User: The target is an acyl-CoA dehydrogenase family protein from Eubacteriales, possibly just one domain of it, and the binder is an antibody Fv.

Target sequence: MQFTEDQQMIQQLARDFAESELAPIAAEIDQEERIPKEIIEKMAEIGFTALNVPEEYGGPGLDTVCKVLVVSELARQCASTAEVIAVHTLVNDIFLKHGTEAQKQKYLTAAVEGKIGAFALTEAGAGSDAAAAKTKAVV

Starting Fv: VH: EVQLVESGGGLVQPGGSLRLSCAASGFYLLLTIIHWVRQAPGKGLEWVAGILAFNSKTYYADSVKGRFTISADTSKNTAYLQMNSLRAEDTAVYYCARGLFAAQPFLKYWGQGTLVTVSS VL: DIQMTQSPSSLSASVGDRVTITCRASQFVNIYYLAWYQQKPGKAPKLLIYGDFSLASGVPSRFSGSGSGTDFTLTISSLQPEDFATYYCQQLYSTSPTFGQGTKVEIK

A model of the two together, with the target as the first chain:
């Protein structure tokens, strides 16, 4: 399968991030079922919390292939982190397809910052343990 | 650490051209929008241009459309502003800036600026 | 383009004063797309407030934002010596993010 040049660049970005930021701590993340806040912040800054978010809501407007490539590269180093990003992206898709304009403006802009989906469930629900459990149940 | 360093400013005659560079470090340029913001002496901030490096989608202020071209080279982690047909009113300190999150333009990270003077 | 009009253009105040700066947009701006910046002479601007009136990291709690629709306000509850600067609002709602013309806060 041949990917476009843009898709290859996204794949390499995700590979580099996973190798440098996730691989060193992957066992700890998996064992504790918790992603450090600073890793969530880095993923938001790089754009991984906005994979399917259109530009009008602050996302980069990536295609579906780019989303799959990012999740796949994260999973090579840390399955738990990849699962959290995949569920977060699914929640974003639900708002895109079914949300009112007010809901989309509120929740998708927050999702880009890393606050919605699994991360927002942590803030709204009951902390990291409950968010990890809810994340697994949605998948 | 996230850093942005502008270069390429200087004195140029009206009608001339100049190319500014914005060298980025501490982050990957690809999924961010890099912005150019200028400030004429004693004046306020004026947004000039932006580029999303991933797909080279560009945005320009009306005051510079057709004269300025923003570009990015992801292999060098650098953005550029090509300025043509320069006018005296283009005299300003030019900043490059990056948003706090992904493509959002909450401009958290700024360079130190580079001065462009358009004078005969 | 969405025009952002700040008022006042300048003000004089004393340490301890409550300072209010307004920003009016030419059309609707969602509150998640409004930012405020502080700039001191010779320095790059510093992000103060972003998103849903969130304070940027390291910004003191005396700064706050409010407003909706076309009318937005930056408030400094008790002015400090380091707060004498020029303040800018910025809308990020359109593809051409525009700044207000600035409000200079000076020592009285």
């Amino acid at each position: 399968m041949q990917f476009t040049e843009d898709q290859q660049m996204i794949q390499q970005l995700a590979r580099d991030f996973a190798e440098s930021e996730l691989a060193p701590i992957a066992a700890e993340i998996d064992q504790e079922e918790r992603i450090p806040k600073e890793i969530i912040e880095k993923m938001a800054e790089i754009g991984f919390t906005a994979l399917n978010v259109p530009e009008e809501y602050g996302g980069p407007g990536l295609d579906t292939v780019c989303k799959v490539l990012v999740v796949s590269e994260l999973a090579r180093q840390c399955a738990s982190t990849a699962e959290v990003i995949a569920v977060h992206t699914l929640v974003n898709d639900i708002f895109l397809k079914h949300g009112t304009e007010a809901q989309k403006q509120k929740y998708l802009t927050a999702a880009v910052e890393g606050k919605i989906g699994a991360f927002a469930l942590t803030e709204a629900g009951a902390g990291s343990d409950a968010a990890a459990a809810k994340t697994k149940a949605v998948v | 650490e996230v850093q942005l360093v502008e270069s390429g400013g200087g004195l140029v005659q009206p009608g001339g051209s100049l190319r500014l560079s914005c060298a980025a470090s501490g982050f990957y340029l690809l999924l961010t929008i890099i912005h150019w913001v200028r400030q004429a002496p004693g004046k306020g901030l004026e947004w000039v241009a932006g580029i999303l490096a991933f797909n080279s989608k560009t945005y320009y202020a009306d005051s510079v459309k057709g004269r300025f071209t923003i570009s990015a080279d992801t292999s060098k982690n650098t953005a550029y502003l090509q300025m043509n047909s320069l006018r005296a009113e283009d005299t300003a300190v030019y900043y490059c800036a990056r948003g706090l999150f992904a493509a959002q333009p909450f401009l958290k990270y700024w360079g130190q600026g580079t001065l462009v003077t358009v004078s005969s | 383009d969405i025009q952002m009009t700040q008022s006042p253009s300048s003000l004089s105040a004393s340490v301890g004063d409550r300072v209010t700066i307004t920003c009016r947009a030419s059309q609707f701006v969602n509150i998640y797309y409004l930012a405020w910046y502080q700039q001191k002479p010779g320095k790059a601007p510093k992000l103060l407030i972003y998103g849903d009136f969130s304070l940027a990291s390291g910004v003191p709690s005396r700064f706050s934002g409010s407003g909706s629709g076309t009318d937005f306000t930056l408030t400094i509850s008790s002015l400090q010596p380091e707060d004498f600067a020029t303040y800018y609002c910025q809308q990020l709602y359109s593809t051409s993010p525009t700044f207000g013309q600035g409000t200079k806060v000076e020592i009285k």

What does the site look like?

Advisor: It spans several helices and loops. Target I10, L13, P60 and L62 offer hydrophobic surface, a loop runs through G58 and G59, and polar residues include E45, E55, Q105 and E113. Binder residues carry a VH or VL label, and numbering is sequential along each chain. All structures and binding effects here are computed, not measured.

User: What does VH L52R do in the opening round?

Advisor: It is predicted to bind more tightly than the starting design and becomes the baseline. In CDR-H2, leucine only rests against target P60. Arginine keeps that contact and adds a salt bridge to target E55, so a long, positively charged side chain seems to suit this acidic loop.

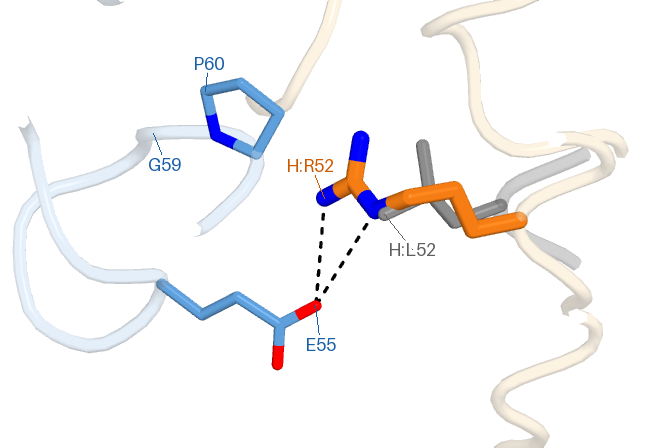
VH L52R beside target E55, G59 and P60, with the old side chain gray, the new one orange and target residues blue. Dashes in these pictures mark polar contacts in a single prediction; a bond that most other predictions lack is treated as absent in the text.

User: What about VH F101T, in CDR-H3?

Advisor: Predicted binding is tighter, and this edit joins the baseline. Phenylalanine lies against target A44, V112 and E113, while threonine sits against A44 and E45. VH A102 gains a backbone hydrogen bond with target E45, and VH R52 trades its salt bridge for a hydrogen bond to the target G58 backbone. The smaller residue may let CDR-H3 settle closer.

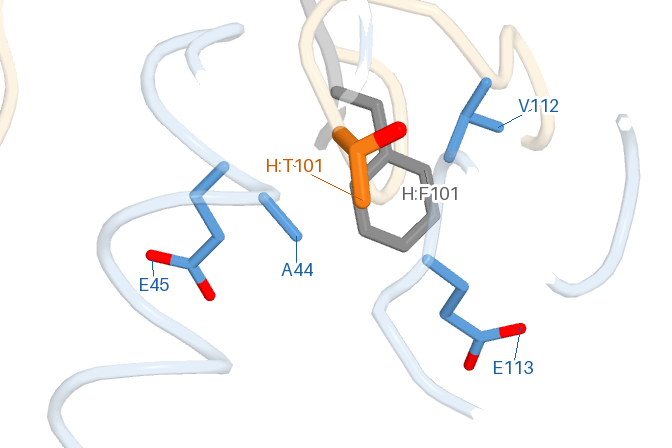
VH F101T with target A44, E45, V112 and E113.

User: And its neighbor, VH A102N?

Advisor: That variant is predicted to bind far more weakly than the baseline. Alanine pairs its backbone with that of target E45. With asparagine there is no reliable bound structure, so the contacts cannot show why.

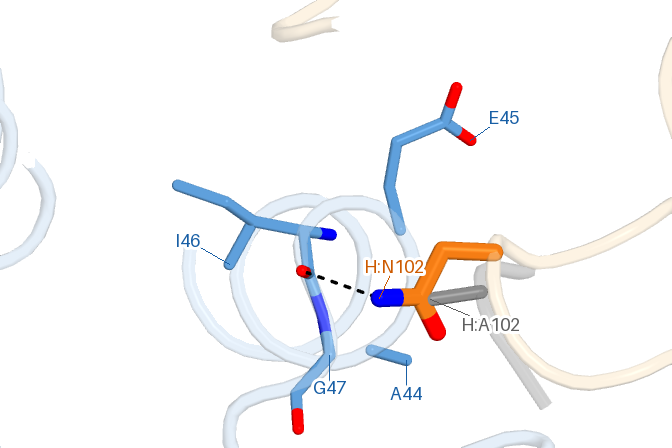
VH A102N with target A44, E45, I46 and G47.

User: How does VH A102V compare?

Advisor: It too is predicted to bind much more weakly. Valine keeps the backbone bond and adds contact with target I46 and G47, and VH R98 gains a salt bridge to target E45. However, VH T101 leaves target A44, VH L31 leaves P60, and VH Y109 loses its hydrogen bond to E45. Both replacements are larger than alanine, which suggests there is little room here.

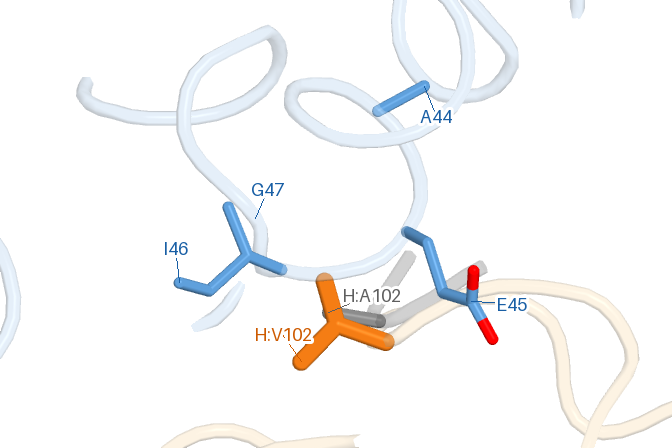
VH A102V with target A44, E45, I46 and G47.

User: What happens with VH R52T?

Advisor: The prediction is far weaker binding. The baseline arginine hydrogen-bonds to the backbone of target G58 and G59 and lies against P60. The threonine variant cannot be placed with confidence, and its side chain is probably too short to replace those bonds.

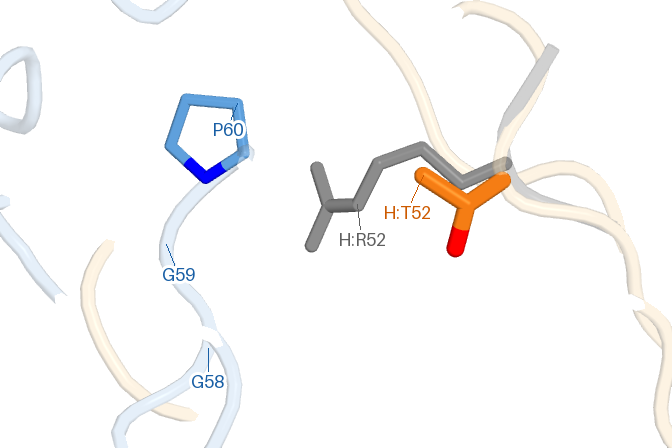
VH R52T, laid onto the earlier design's pose, with target G58, G59 and P60.

User: What does VH Q104K do in CDR-H3?

Advisor: This round's variant is expected to bind much more weakly. Glutamine hydrogen-bonds to the target T109 backbone and touches V112 and E113. Lysine gives these up to lie against target G58, and VH R52 loses its bond to that glycine. The neutral amide seems to fit a spot where lysine does not, despite the nearby glutamate.

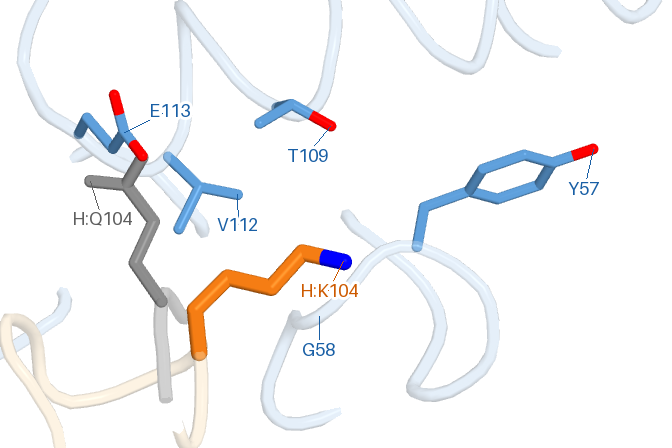
VH Q104K with target Y57, G58, T109, V112 and E113.

User: And VH R52L, restoring the original residue?

Advisor: Predicted binding is far weaker than the baseline's, with no trustworthy pose. Leucine cannot make arginine's hydrogen bonds to target G58 and G59. The starting design does dock with leucine, so dependence on arginine may be greater with VH T101 present.

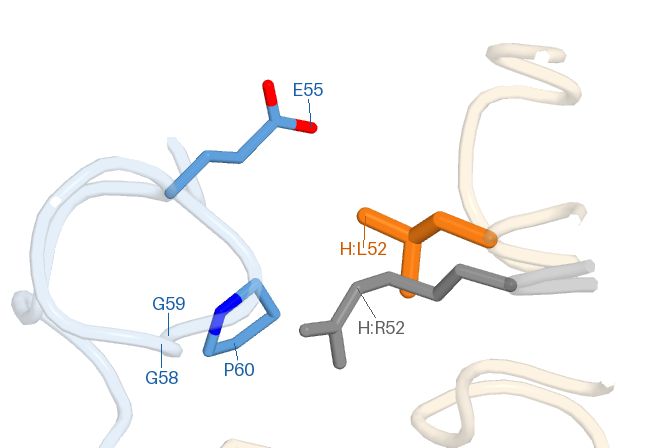
VH R52L with target E55, G58, G59 and P60.

User: What about VH R98G, at the base of CDR-H3?

Advisor: It is predicted to bind more weakly. Arginine only grazes target E45, and glycine makes no lasting contact. VH T101 also shifts from target E45 toward E113. Arginine may support the loop's shape or offer favorable charge, though the contacts do not settle this.

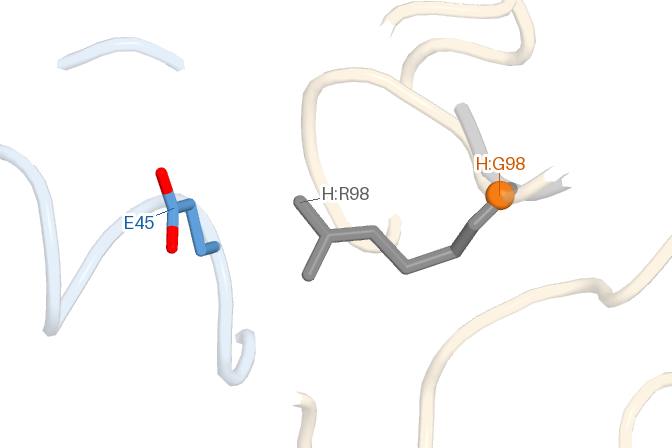
VH R98G with target E45.

User: How does VH T101I fare?

Advisor: Much weaker binding is predicted. Threonine nestles against target A44 and E45, whereas the isoleucine variant has no dependable placement. Since phenylalanine also trails threonine, a small polar residue seems to suit this acidic edge better than a larger hydrophobic one.

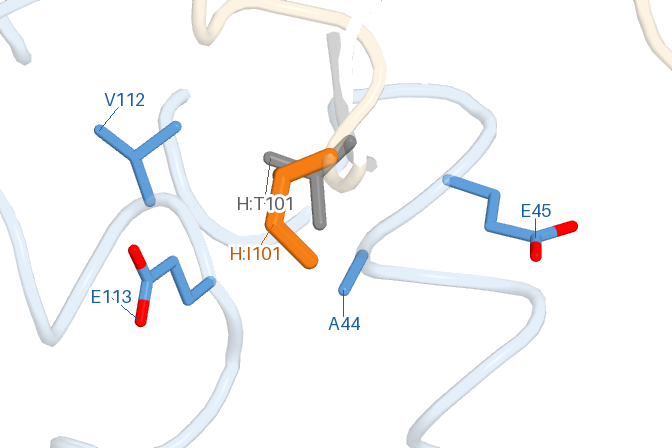
VH T101I with target A44, E45, V112 and E113.

User: What does VL Y32W do in CDR-L1?

Advisor: The variant is predicted to bind more weakly. Tyrosine and tryptophan both lie along target Q105, K106 and T109, so the contacts leave the difference unexplained.

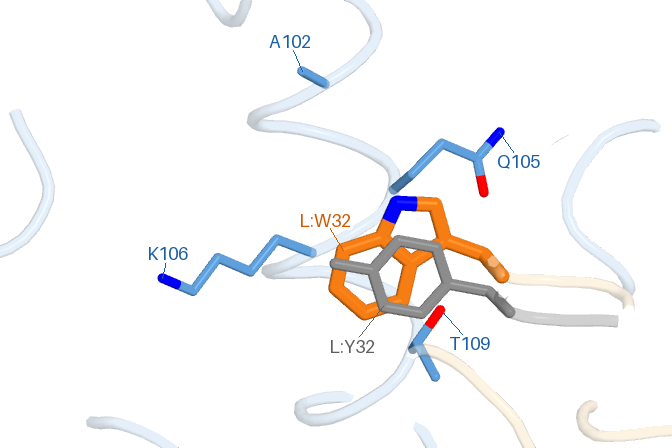
VL Y32W with the target's A102, Q105, K106 and T109.

User: And VH T101K together with VH A103S?

Advisor: The pair is predicted to bind far more weakly. Lysine keeps threonine's contacts with target A44 and E45 and reaches E113. Serine leaves alanine's place against target V112 to hydrogen-bond with the G58 backbone and touch G59. VH R52 loses its own bond to target G58 and returns to the E55 salt bridge. Serine may compete with arginine, or lysine may be too long, but neither edit can be singled out.

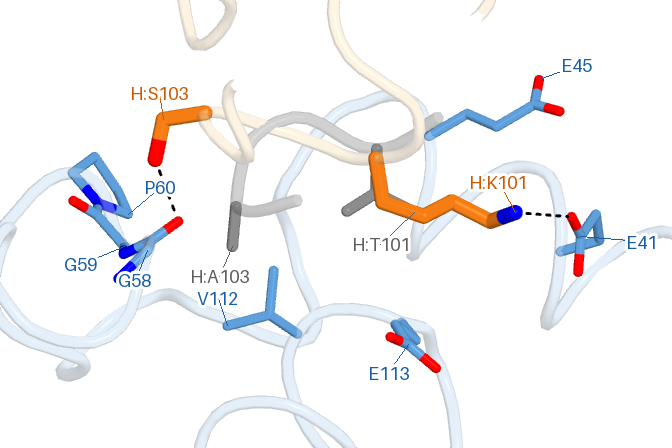
VH T101K and VH A103S with target E41, E45, G58, G59, P60, V112 and E113.

User: What about VH L30V, in CDR-H1?

Advisor: Predicted binding is about the same, and the baseline keeps leucine. Valine still touches target M9 and L13 but no longer reaches I10. The position appears to tolerate a shorter hydrophobic side chain.

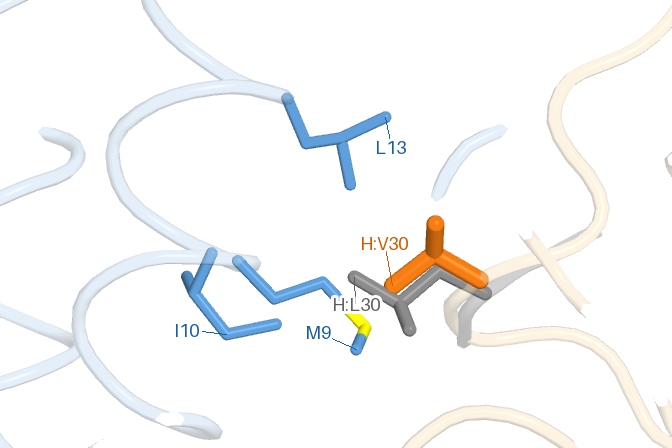
VH L30V with target M9, I10 and L13.

User: What comes of VH N55G with VL N30S?

Advisor: Together they are predicted to bind more tightly, and both enter the baseline. In CDR-H2, glycine gives up asparagine's hydrogen bond to target E55 and only brushes D6, while neighboring VH F54 gains contact with target C66. In CDR-L1, serine hydrogen-bonds to target Q105, which asparagine merely skims. Glycine may let the phenylalanine seat more deeply, and serine may align better with the glutamine, but the credit cannot be divided.

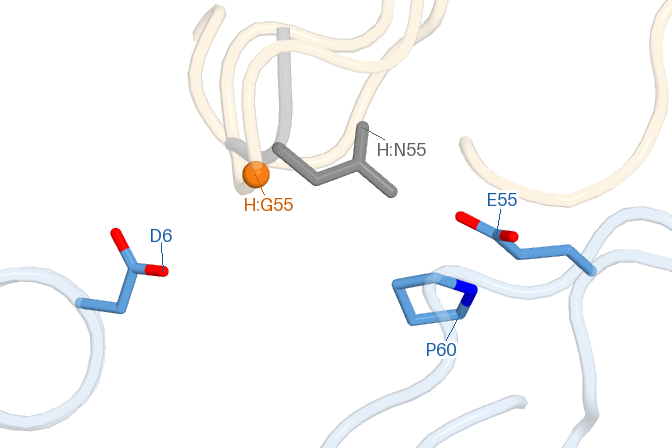
VH N55G with target D6, E55 and P60.

User: And VH F54L?

Advisor: This round leaves predicted binding essentially unchanged, so phenylalanine stays. Its ring touches target D6, I10, L62 and C66, while leucine reaches only D6 and I10. The extra contacts therefore seem dispensable, which also casts doubt on the C66 contact as the source of the previous gain.

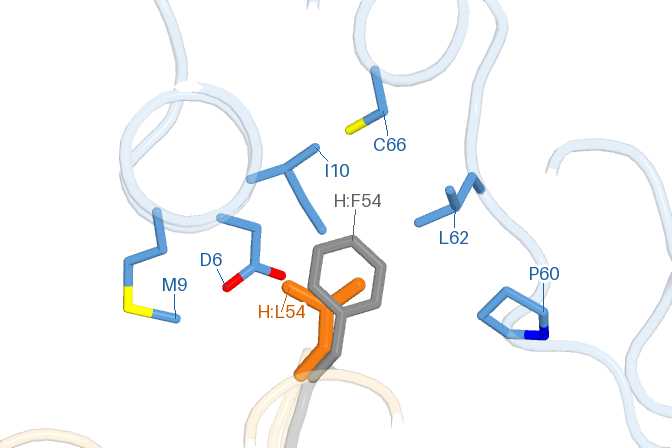
VH F54L with target D6, M9, I10, P60, L62 and C66.

User: Which design is best overall?

Advisor: It carries VH L52R, VH N55G, VH F101T and VL N30S. It is predicted to bind far more tightly than the starting design, with a confidently modelled interface.

Final Fv: VH: EVQLVESGGGLVQPGGSLRLSCAASGFYLLLTIIHWVRQAPGKGLEWVAGIRAFGSKTYYADSVKGRFTISADTSKNTAYLQMNSLRAEDTAVYYCARGLTAAQPFLKYWGQGTLVTVSS VL: DIQMTQSPSSLSASVGDRVTITCRASQFVSIYYLAWYQQKPGKAPKLLIYGDFSLASGVPSRFSGSGSGTDFTLTISSLQPEDFATYYCQQLYSTSPTFGQGTKVEIK

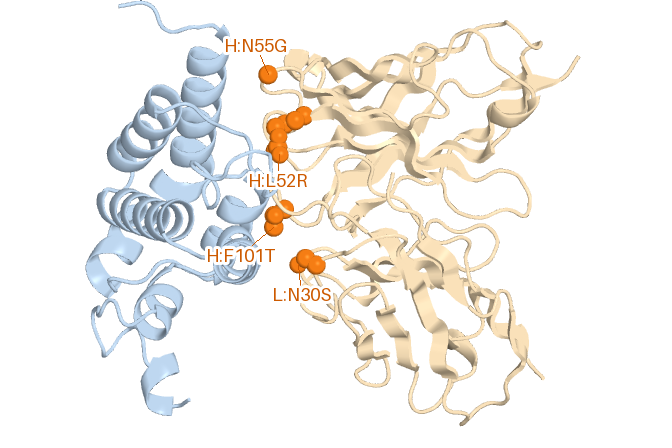
The whole final complex, with the target pale blue, the binder pale orange and side chains that differ from the start as orange spheres.

User: So what does this target want from a binder?

Advisor: The predictions favor arginine at VH 52, bonded to the backbone of target G58 and G59. In CDR-H3, they favor a small polar threonine at VH 101 and alanine at VH 102, close against target A44 and E45. Glutamine suits VH 104, where it reaches the target T109 backbone, and VH R98 is worth keeping despite its slight contact.

VH Y28, L30, L31 and F54 cover the hydrophobic surface around target I10 and L13, with somewhat smaller hydrophobic residues tolerated at VH 30 and 54. Tyrosine is preferred over tryptophan at VL 32, and VH G55 and VL S30 are favored as a pair.

The predictions argue against shortening VH 52, enlarging VH 101 or 102, and placing lysine at VH 104 just because a target glutamate is near.